Reading an antibody interface with a PPOX class F420-dependent oxidoreductase

The starting design is an antibody Fv that sits against a helix and neighbouring loops and strands of a bacterial PPOX class F420-dependent oxidoreductase. All structures and binding effects here are computed rather than measured.

Target sequence: MPSLDIPSEVAGFIASHRVARLATADAEGVPHAVPICYVFDGKCIYTALDLKPKRVQGRALKRVRNILQNPKVSLVIDDYSEDWSELAYVQLQGNAHLVDDGHEQKLAEALLREKYHQYETLLESGCTVIKITPTNVVSWGQAR

Starting design: VH: QITLKESGPTLVKPTQTLTLTCTFSGFLLNGPFEAISWIRQPPGKALEWLASIDWKDNKYYNPSLKSRLTVTKDTSKNQVVLTMTNMDPVDTATYYCARDYVGRFDYWGQGTLVTVSS VL: DIQMTQSPSSLSTSVGDRVTITCRASQDVDDYVAWYQQKPGKAPKLLIYDAKFLQSGVASRFSGSGSGTDFTFTISSLQPEDVATYFCQQDYGEPHTFGQGTKLEIK

Structure prediction before any mutation:
Amino acid sequence: MPSLDIPSEVAGFIASHRVARLATADAEGVPHAVPICYVFDGKCIYTALDLKPKRVQGRALKRVRNILQNPKVSLVIDDYSEDWSELAYVQLQGNAHLVDDGHEQKLAEALLREKYHQYETLLESGCTVIKITPTNVVSWGQAR
Amino acid sequence: QITLKESGPTLVKPTQTLTLTCTFSGFLLNGPFEAISWIRQPPGKALEWLASIDWKDNKYYNPSLKSRLTVTKDTSKNQVVLTMTNMDPVDTATYYCARDYVGRFDYWGQGTLVTVSS
Amino acid sequence: DIQMTQSPSSLSTSVGDRVTITCRASQDVDDYVAWYQQKPGKAPKLLIYDAKFLQSGVASRFSGSGSGTDFTFTISSLQPEDVATYFCQQDYGEPHTFGQGTKLEIK
């Protein structure tokens, strides 16, 4: 089976959280990290480029240029609390590519709009979507 | 094999409108970050980007020339069209179309020299 | 507009020599710089993208480096077929701007 078997409590933690930190690197390993909004469908993570990809400056974002050179990515999703017994995180490693199938594109857009109501008006149809297929997941603490 | 070819008039009088067509093959202009760009080069001078049209039909124009430029596409014919109004002798140049992928021009047409002269 | 200033404007050297051409951007352009080769009467050919990556099908004697405002293009061992004009280009912001070119000749 090519898909990673993620325990249900870890999958719940991934699905319920709303911001991840996405790390990418170019072909020489120069890192870049940004916060993303995302959706998890139980197998893969989808994130849309923010509204700025259509701006005149920076026609393509560094995360896109990096993924085109090096598909290996990492995500961190975490909880911080001053009660340190409640600290938790999930670290995910995976491979990223740009969604190029029209059916998968529409499904990803629908999932993103369902999770983030702001995307009902702010997410344009046909926007660039990154798909991340997990290859490894590590959890720590009270990952729920 | 990716190819692009420019076609249109080679001689234009001042004040006239130039229309150039880029006919491309080997790609469909439908992938993320694919675009066609128009770039010109006056004799002996630097290249100047004019306009681009991308896979989603977004259009981008050099601000210094924006009021004079229109770019359109017809993907059923594998064509992109540039229109430039009010031509002047200083617009004499070789005009290129190029495939624009993630902001870099990886395939170019051979170019067409357009002379603007009365 | 972001200006790209190349140095030198022309260069004459011998087959086998190392060639270095520089390009300076008027503002930080990250590593969003490409290098092109143009032979007389021909369209430019992309050699280097994102400052340092070799375009597919381009000989390995060509290389690039830099980030921010200062960029370098290198031919490790000049060949006769490398006689051409070389241009840098930034793709950080619109309008995309090109350097004025460096004409490379063999002594």

HC and LC mark the binder's heavy and light chains, and residues without either label belong to the target. Numbering is sequential along each chain and follows no antibody scheme.

Target Arg65 forms salt bridges with LC Asp50 and LC Asp91, lies against LC Tyr32 and hydrogen bonds to the backbone of HC Val102. LC Asp30 and LC Asp31 pair with Lys62, while LC Lys52 and LC Phe53 meet Asp26 and Glu28. HC Pro32, HC Phe33 and HC Tyr101 together cover hydrophobic surface at Val64, Leu68 and Leu98.

Is binding preserved in a candidate with HC Pro32 to Phe, HC Tyr101 to Phe and LC Asp30 to Glu?

Result: No, predicted binding is reduced. The original residues contact Leu98, Leu68 and Lys62, respectively. The candidate cannot be placed reliably on the target, so its contacts offer no explanation. The start remains the working design.

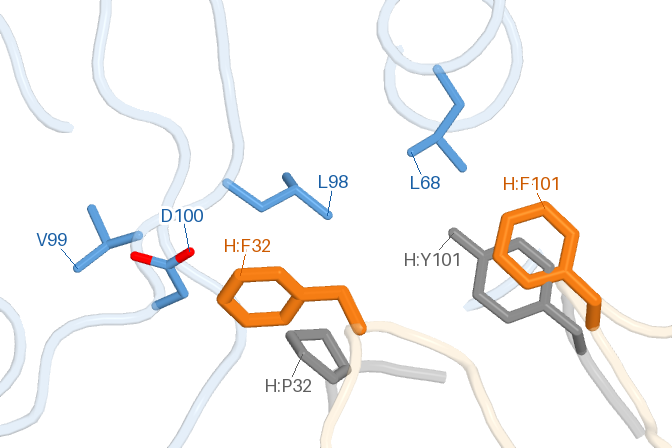
HC Pro32 to Phe and HC Tyr101 to Phe near Leu68 and Leu98, with old side chains gray, new ones orange and target residues blue. The close-ups each come from a single predicted structure, whose polar contacts are dashed; the description keeps to bonds found in a majority of the models.

Do HC Val102 to Asn and LC Asp50 to Pro weaken the interaction?

Result: Yes, the modelled interaction weakens greatly. Both original residues hold Arg65, and LC Asp50 also hydrogen bonds to Gln69. The new arrangement is uncertain, but proline cannot supply a salt bridge and asparagine may pack less well than valine.

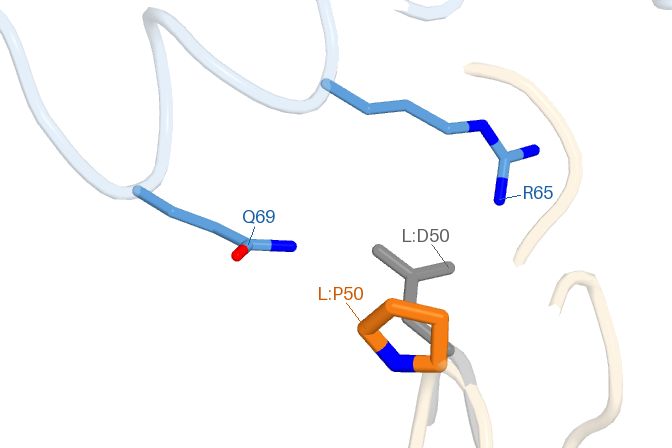
LC Asp50 to Pro, overlaid on the earlier design's pose, beside target Arg65 and Gln69.

Does HC Val102 to Trp weaken or strengthen binding?

Result: It sharply weakens predicted binding. Valine fits against Arg65 while its backbone makes a hydrogen bond there. No dependable binding mode emerges with tryptophan, which may be too bulky for this spot.

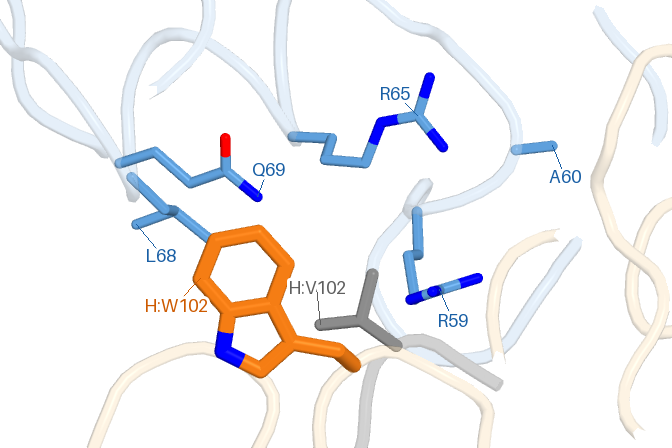
HC Val102 to Trp among target Arg59, Arg65, Leu68 and Gln69.

Is it true that HC Phe33 to Tyr, LC Asp50 to Leu and LC Glu94 to Asp would leave binding unaffected?

Result: No, binding is expected to drop. Beforehand, HC Phe33 rests on Val64, Leu98 and Thr128, and LC Glu94 has no lasting contact. The new geometry is unresolved. Removing the LC Asp50 charge opposite Arg65 is a plausible cause, though that edit is not isolated.

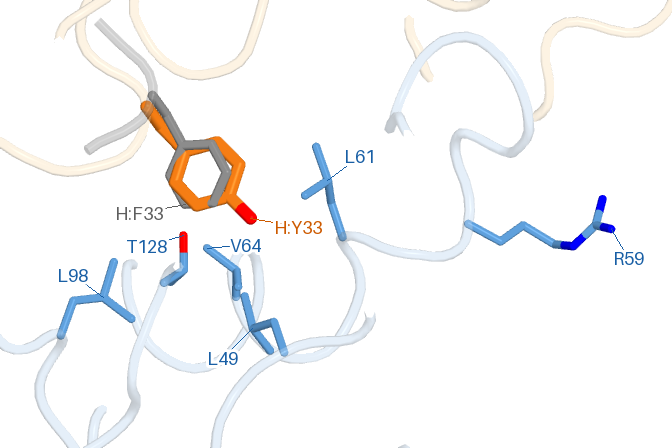
HC Phe33 to Tyr beside target Val64, Leu98 and Thr128.

Is binding preserved in the LC His96 to Pro candidate?

Result: Preserved and improved, by prediction. Histidine has no consistent partner, whereas proline lies against Arg55. HC Trp49 also gains contact with Arg55, and HC Val102 with Leu68, suggesting that the rigid proline helps the surrounding surface settle. This edit enters the working design.

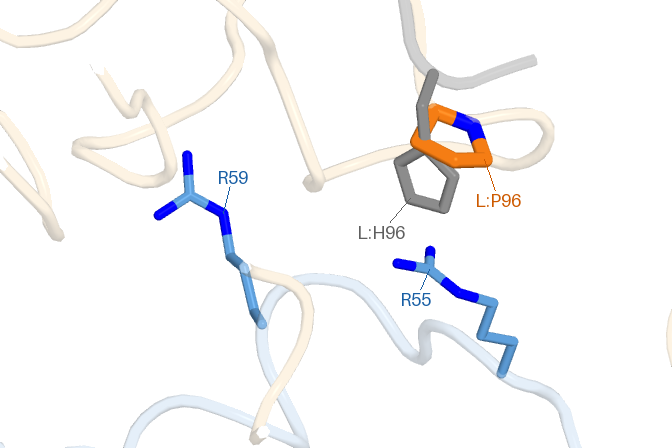
LC His96 to Pro with target Arg55 and Arg59.

Do HC Tyr60 to Gln, HC Val102 to Ile and LC Tyr32 to Met weaken the interaction?

Result: Yes, the computed interaction is far weaker. In the working design, HC Tyr60 meets Lys54 and Arg55, HC Val102 meets Leu61, Arg65 and Leu68, and LC Tyr32 hydrogen bonds to the backbone of Gly58 and Lys62. The candidate's placement is unclear, but losing two aromatic rings and their hydroxyls may contribute.

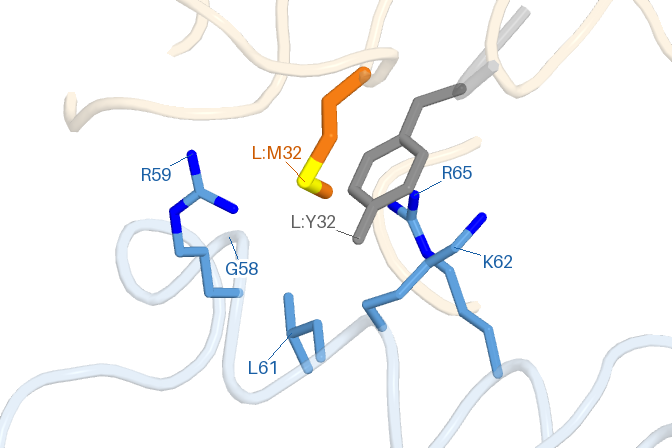
LC Tyr32 to Met near target Gly58, Lys62 and Arg65.

Do HC Tyr60 to Glu, LC Tyr32 to His and LC Phe53 to Trp weaken or strengthen binding?

Result: They greatly weaken predicted binding. The same tyrosines are replaced, and a larger ring takes the position against Asp26, Glu28 and Gln69. Without a trustworthy model of the complex, lost tyrosine contacts cannot be distinguished from crowding.

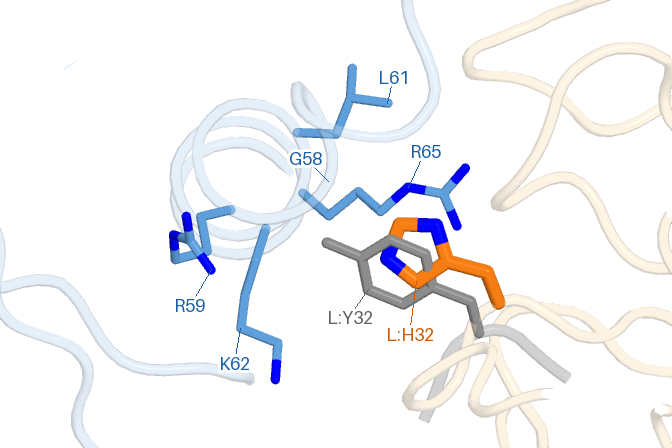
LC Tyr32 to His near target Gly58, Lys62 and Arg65.

Would HC Trp55 to Lys and HC Asp100 to Asn leave binding unaffected?

Result: No, binding is predicted to rise. HC position 55 has no stable target contact before or after. HC Asn100 gives up the aspartate's salt bridge to Arg55, and HC Trp49 and LC Pro96 lose their packing there too. These contacts do not explain the gain. Both edits join the working design.

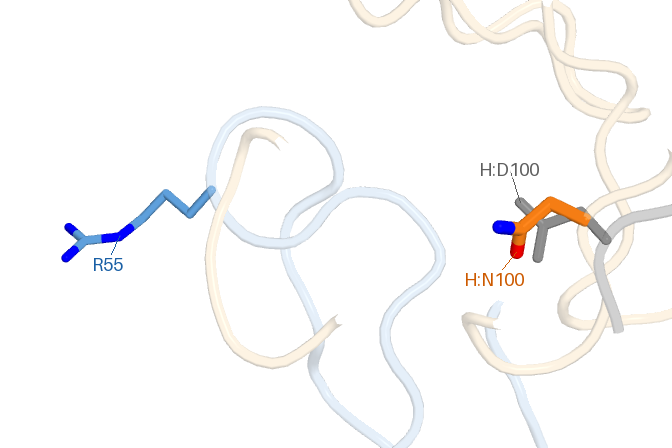
HC Asp100 to Asn with target Arg55.

Is binding preserved with LC Lys52 to His?

Result: No, predicted binding is much reduced. Lysine forms salt bridges with both Asp26 and Glu28, while histidine makes only a hydrogen bond to Glu28. Being shorter and mostly uncharged, histidine probably matches this acidic patch poorly.

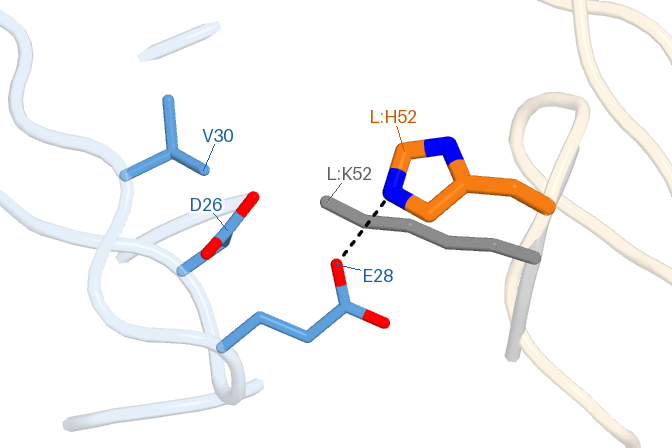
LC Lys52 to His facing target Asp26, Glu28 and Val30.

Do HC Pro32 to Phe, LC Phe53 to Asn and LC Tyr92 to Trp weaken the interaction?

Result: Yes, the modelled interaction weakens severely. HC Phe32 extends the Leu98 contact to Val99 and target Asp100, and LC Trp92 packs more fully against Arg59. However, LC Asn53 only grazes Glu28 and Gln69, LC Lys52 loses its Glu28 salt bridge, and HC Lys56 loses its hydrogen bond to Ser125. The added packing apparently cannot compensate.

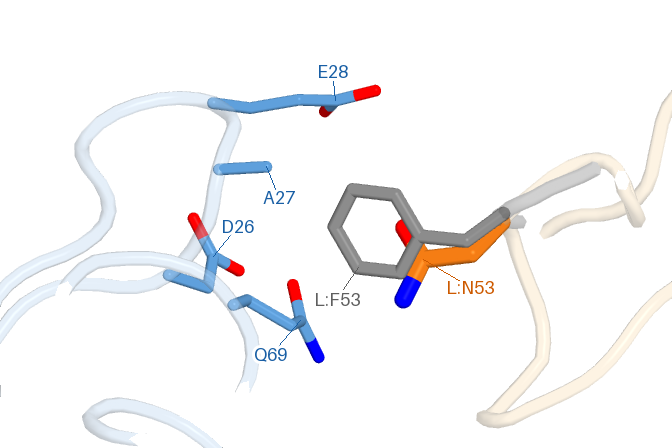
LC Phe53 to Asn beside target Asp26, Ala27, Glu28 and Gln69.

Do HC Gly31 to Lys, HC Phe33 to Tyr and LC Asp91 to Asn weaken or strengthen binding?

Result: They strengthen predicted binding. HC Tyr33 keeps Val64 and Leu98, adds packing along Gly58, Arg59 and Ala60, and hydrogen bonds to Thr128, as suits a ring with a polar tip. HC position 31 still has no regular partner. LC Asn91 and HC Val102 let go of Arg65, which gains a salt bridge with LC Asp31 and a hydrogen bond with LC Tyr32. HC Gly103 adds a backbone hydrogen bond to Gly58. No single edit can take the credit, and all three enter the working design.

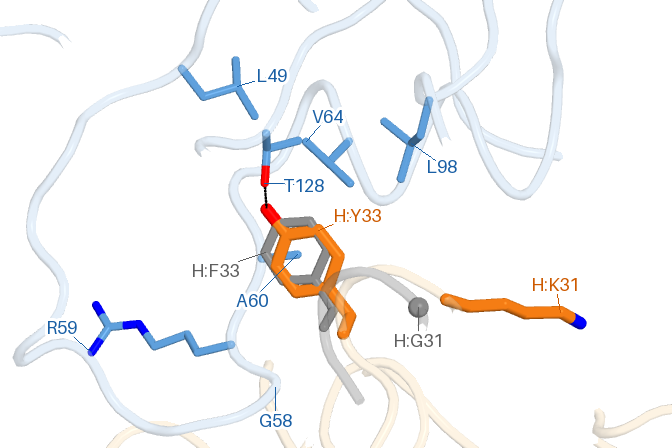
HC Phe33 to Tyr and HC Gly31 to Lys with target Gly58, Arg59, Ala60, Val64, Leu98 and Thr128.

Is it true that HC Tyr101 to Lys and LC Asp31 to Ser would leave binding unaffected?

Result: No, binding is expected to drop steeply. Serine cannot keep the Arg65 salt bridge and only brushes Lys62, while lysine loses the tyrosine's faint contact with Leu68. HC Val102 and LC Asn91 return to Arg65, but hydrogen bonds to the Gly58 and Ala60 backbone disappear, suggesting a looser hold on that loop.

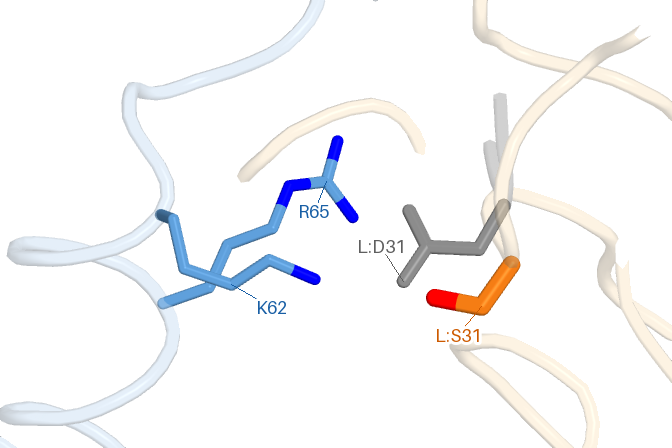
LC Asp31 to Ser near target Lys62 and Arg65.

Is binding preserved with HC Asn100 to Asp?

Result: No, computed binding is reduced. Asparagine lightly touches Gln57 and Gly58, whereas aspartate finds no lasting partner. This isolated reversal favors the neutral amide, perhaps because an unpaired charge is costly to shield from water.

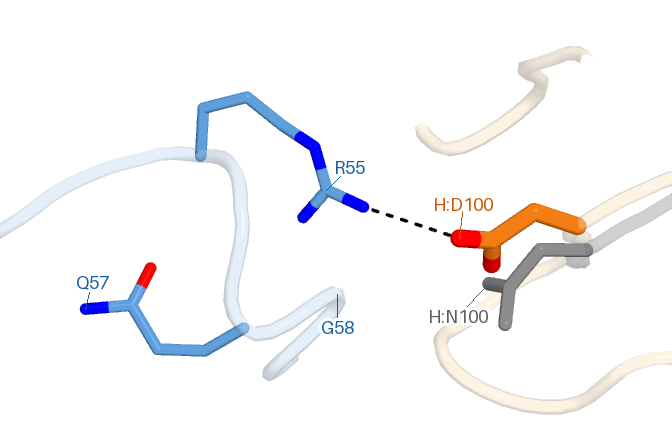
HC Asn100 to Asp near target Arg55, Gln57 and Gly58.

Do HC Asn100 to Glu and HC Tyr101 to Thr weaken the interaction?

Result: Yes, the predicted interaction is far weaker. Glutamate forms a salt bridge with Arg55, and threonine loses the light Leu68 contact. HC Tyr33 and HC Tyr60 gain packing against Arg55 but lose Ala60 and Gln57, respectively, and HC Lys56 loses its hydrogen bond to Gly126. The new salt bridge may come at the expense of the surrounding fit.

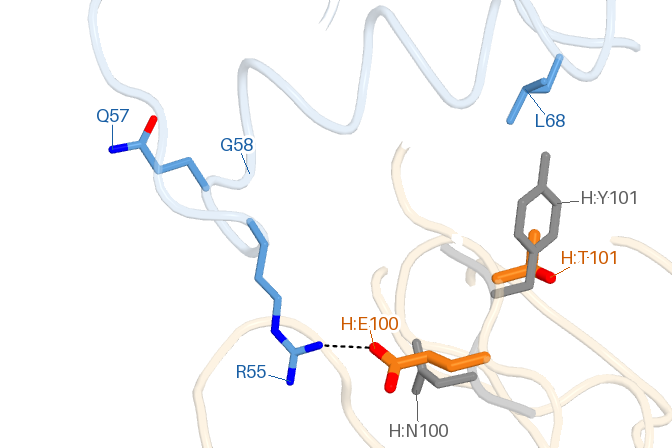
HC Asn100 to Glu and HC Tyr101 to Thr with target Arg55, Gln57, Gly58 and Leu68.

Do LC Asp31 to Gln, LC Tyr32 to Glu and LC Phe53 to Val weaken or strengthen binding?

Result: They weaken modelled binding by a wide margin. LC Glu32 forms salt bridges with Arg59 and Arg65 but lacks the tyrosine's hydrogen bond to Ala60. Arg65 also pairs with LC Asp30, yet loses its bridges to LC positions 31 and 50. LC Val53 retains only Gln69. New charge pairs seem a poor trade for the lost contacts.

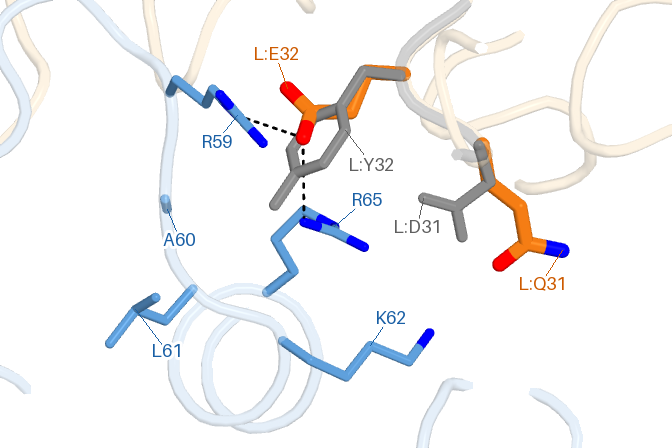
LC Tyr32 to Glu and LC Asp31 to Gln near target Arg59, Ala60, Lys62 and Arg65.

Would HC Ser52 to Phe and LC Phe53 to Leu leave binding unaffected?

Result: No, binding is predicted to drop. HC Phe52 turns a glancing contact with Gln57 into packing, but LC Leu53 keeps only Gln69, leaving Asp26, Ala27 and Glu28. HC Tyr33 also loses Arg59. Leucine may lack the breadth of the flat ring, though either edit could be responsible.

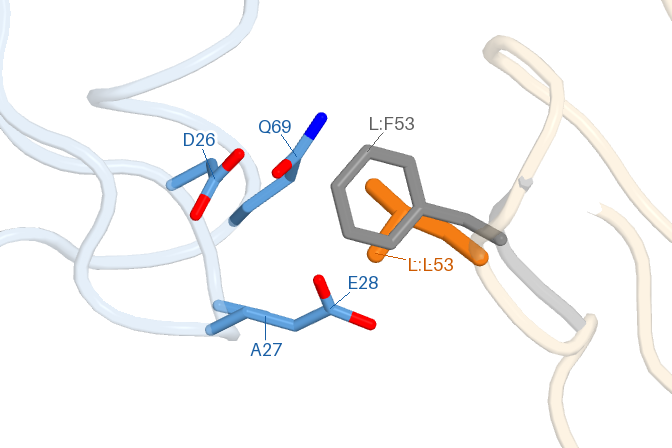
LC Phe53 to Leu beside target Asp26, Ala27, Glu28 and Gln69.

The best design overall carries HC Gly31 to Lys, HC Phe33 to Tyr, HC Trp55 to Lys, HC Asp100 to Asn, LC Asp91 to Asn and LC His96 to Pro. It is predicted to bind far better than the start, and its interface is modelled with confidence.

Final design: VH: QITLKESGPTLVKPTQTLTLTCTFSGFLLNKPYEAISWIRQPPGKALEWLASIDKKDNKYYNPSLKSRLTVTKDTSKNQVVLTMTNMDPVDTATYYCARNYVGRFDYWGQGTLVTVSS VL: DIQMTQSPSSLSTSVGDRVTITCRASQDVDDYVAWYQQKPGKAPKLLIYDAKFLQSGVASRFSGSGSGTDFTFTISSLQPEDVATYFCQQNYGEPPTFGQGTKLEIK

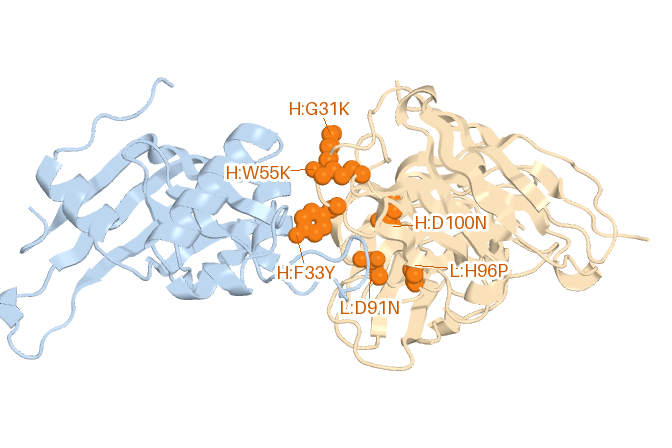
The whole complex, with the target pale blue, the binder pale orange and side chains that differ from the start as orange spheres.

Against this target, the predictions favor acids at LC positions 31 and 50 to pair with Arg65, alongside LC Tyr32 for packing and hydrogen bonds. At Asp26 and Glu28, they favor the long, positive LC Lys52 beside the flat ring of LC Phe53. The hydrophobic surface suits HC Pro32 and HC Tyr33 at Leu98, and compact HC Val102 at Leu68. The loop from Gln57 to Ala60 is met by uncharged partners: HC Tyr33, HC Tyr60, LC Tyr92 and the HC Gly103 backbone. Proline is preferred to histidine at LC position 96, although its direct contact does not persist.

Single edits give the clearest predicted warnings: avoid tryptophan at HC position 102, histidine at LC position 52 and aspartate at HC position 100. Every candidate replacing LC Tyr32, LC Asp50 or LC Phe53 also fares worse, though always with other edits present. The predictions generally favor keeping these contacts over adding a salt bridge or a larger ring at their expense.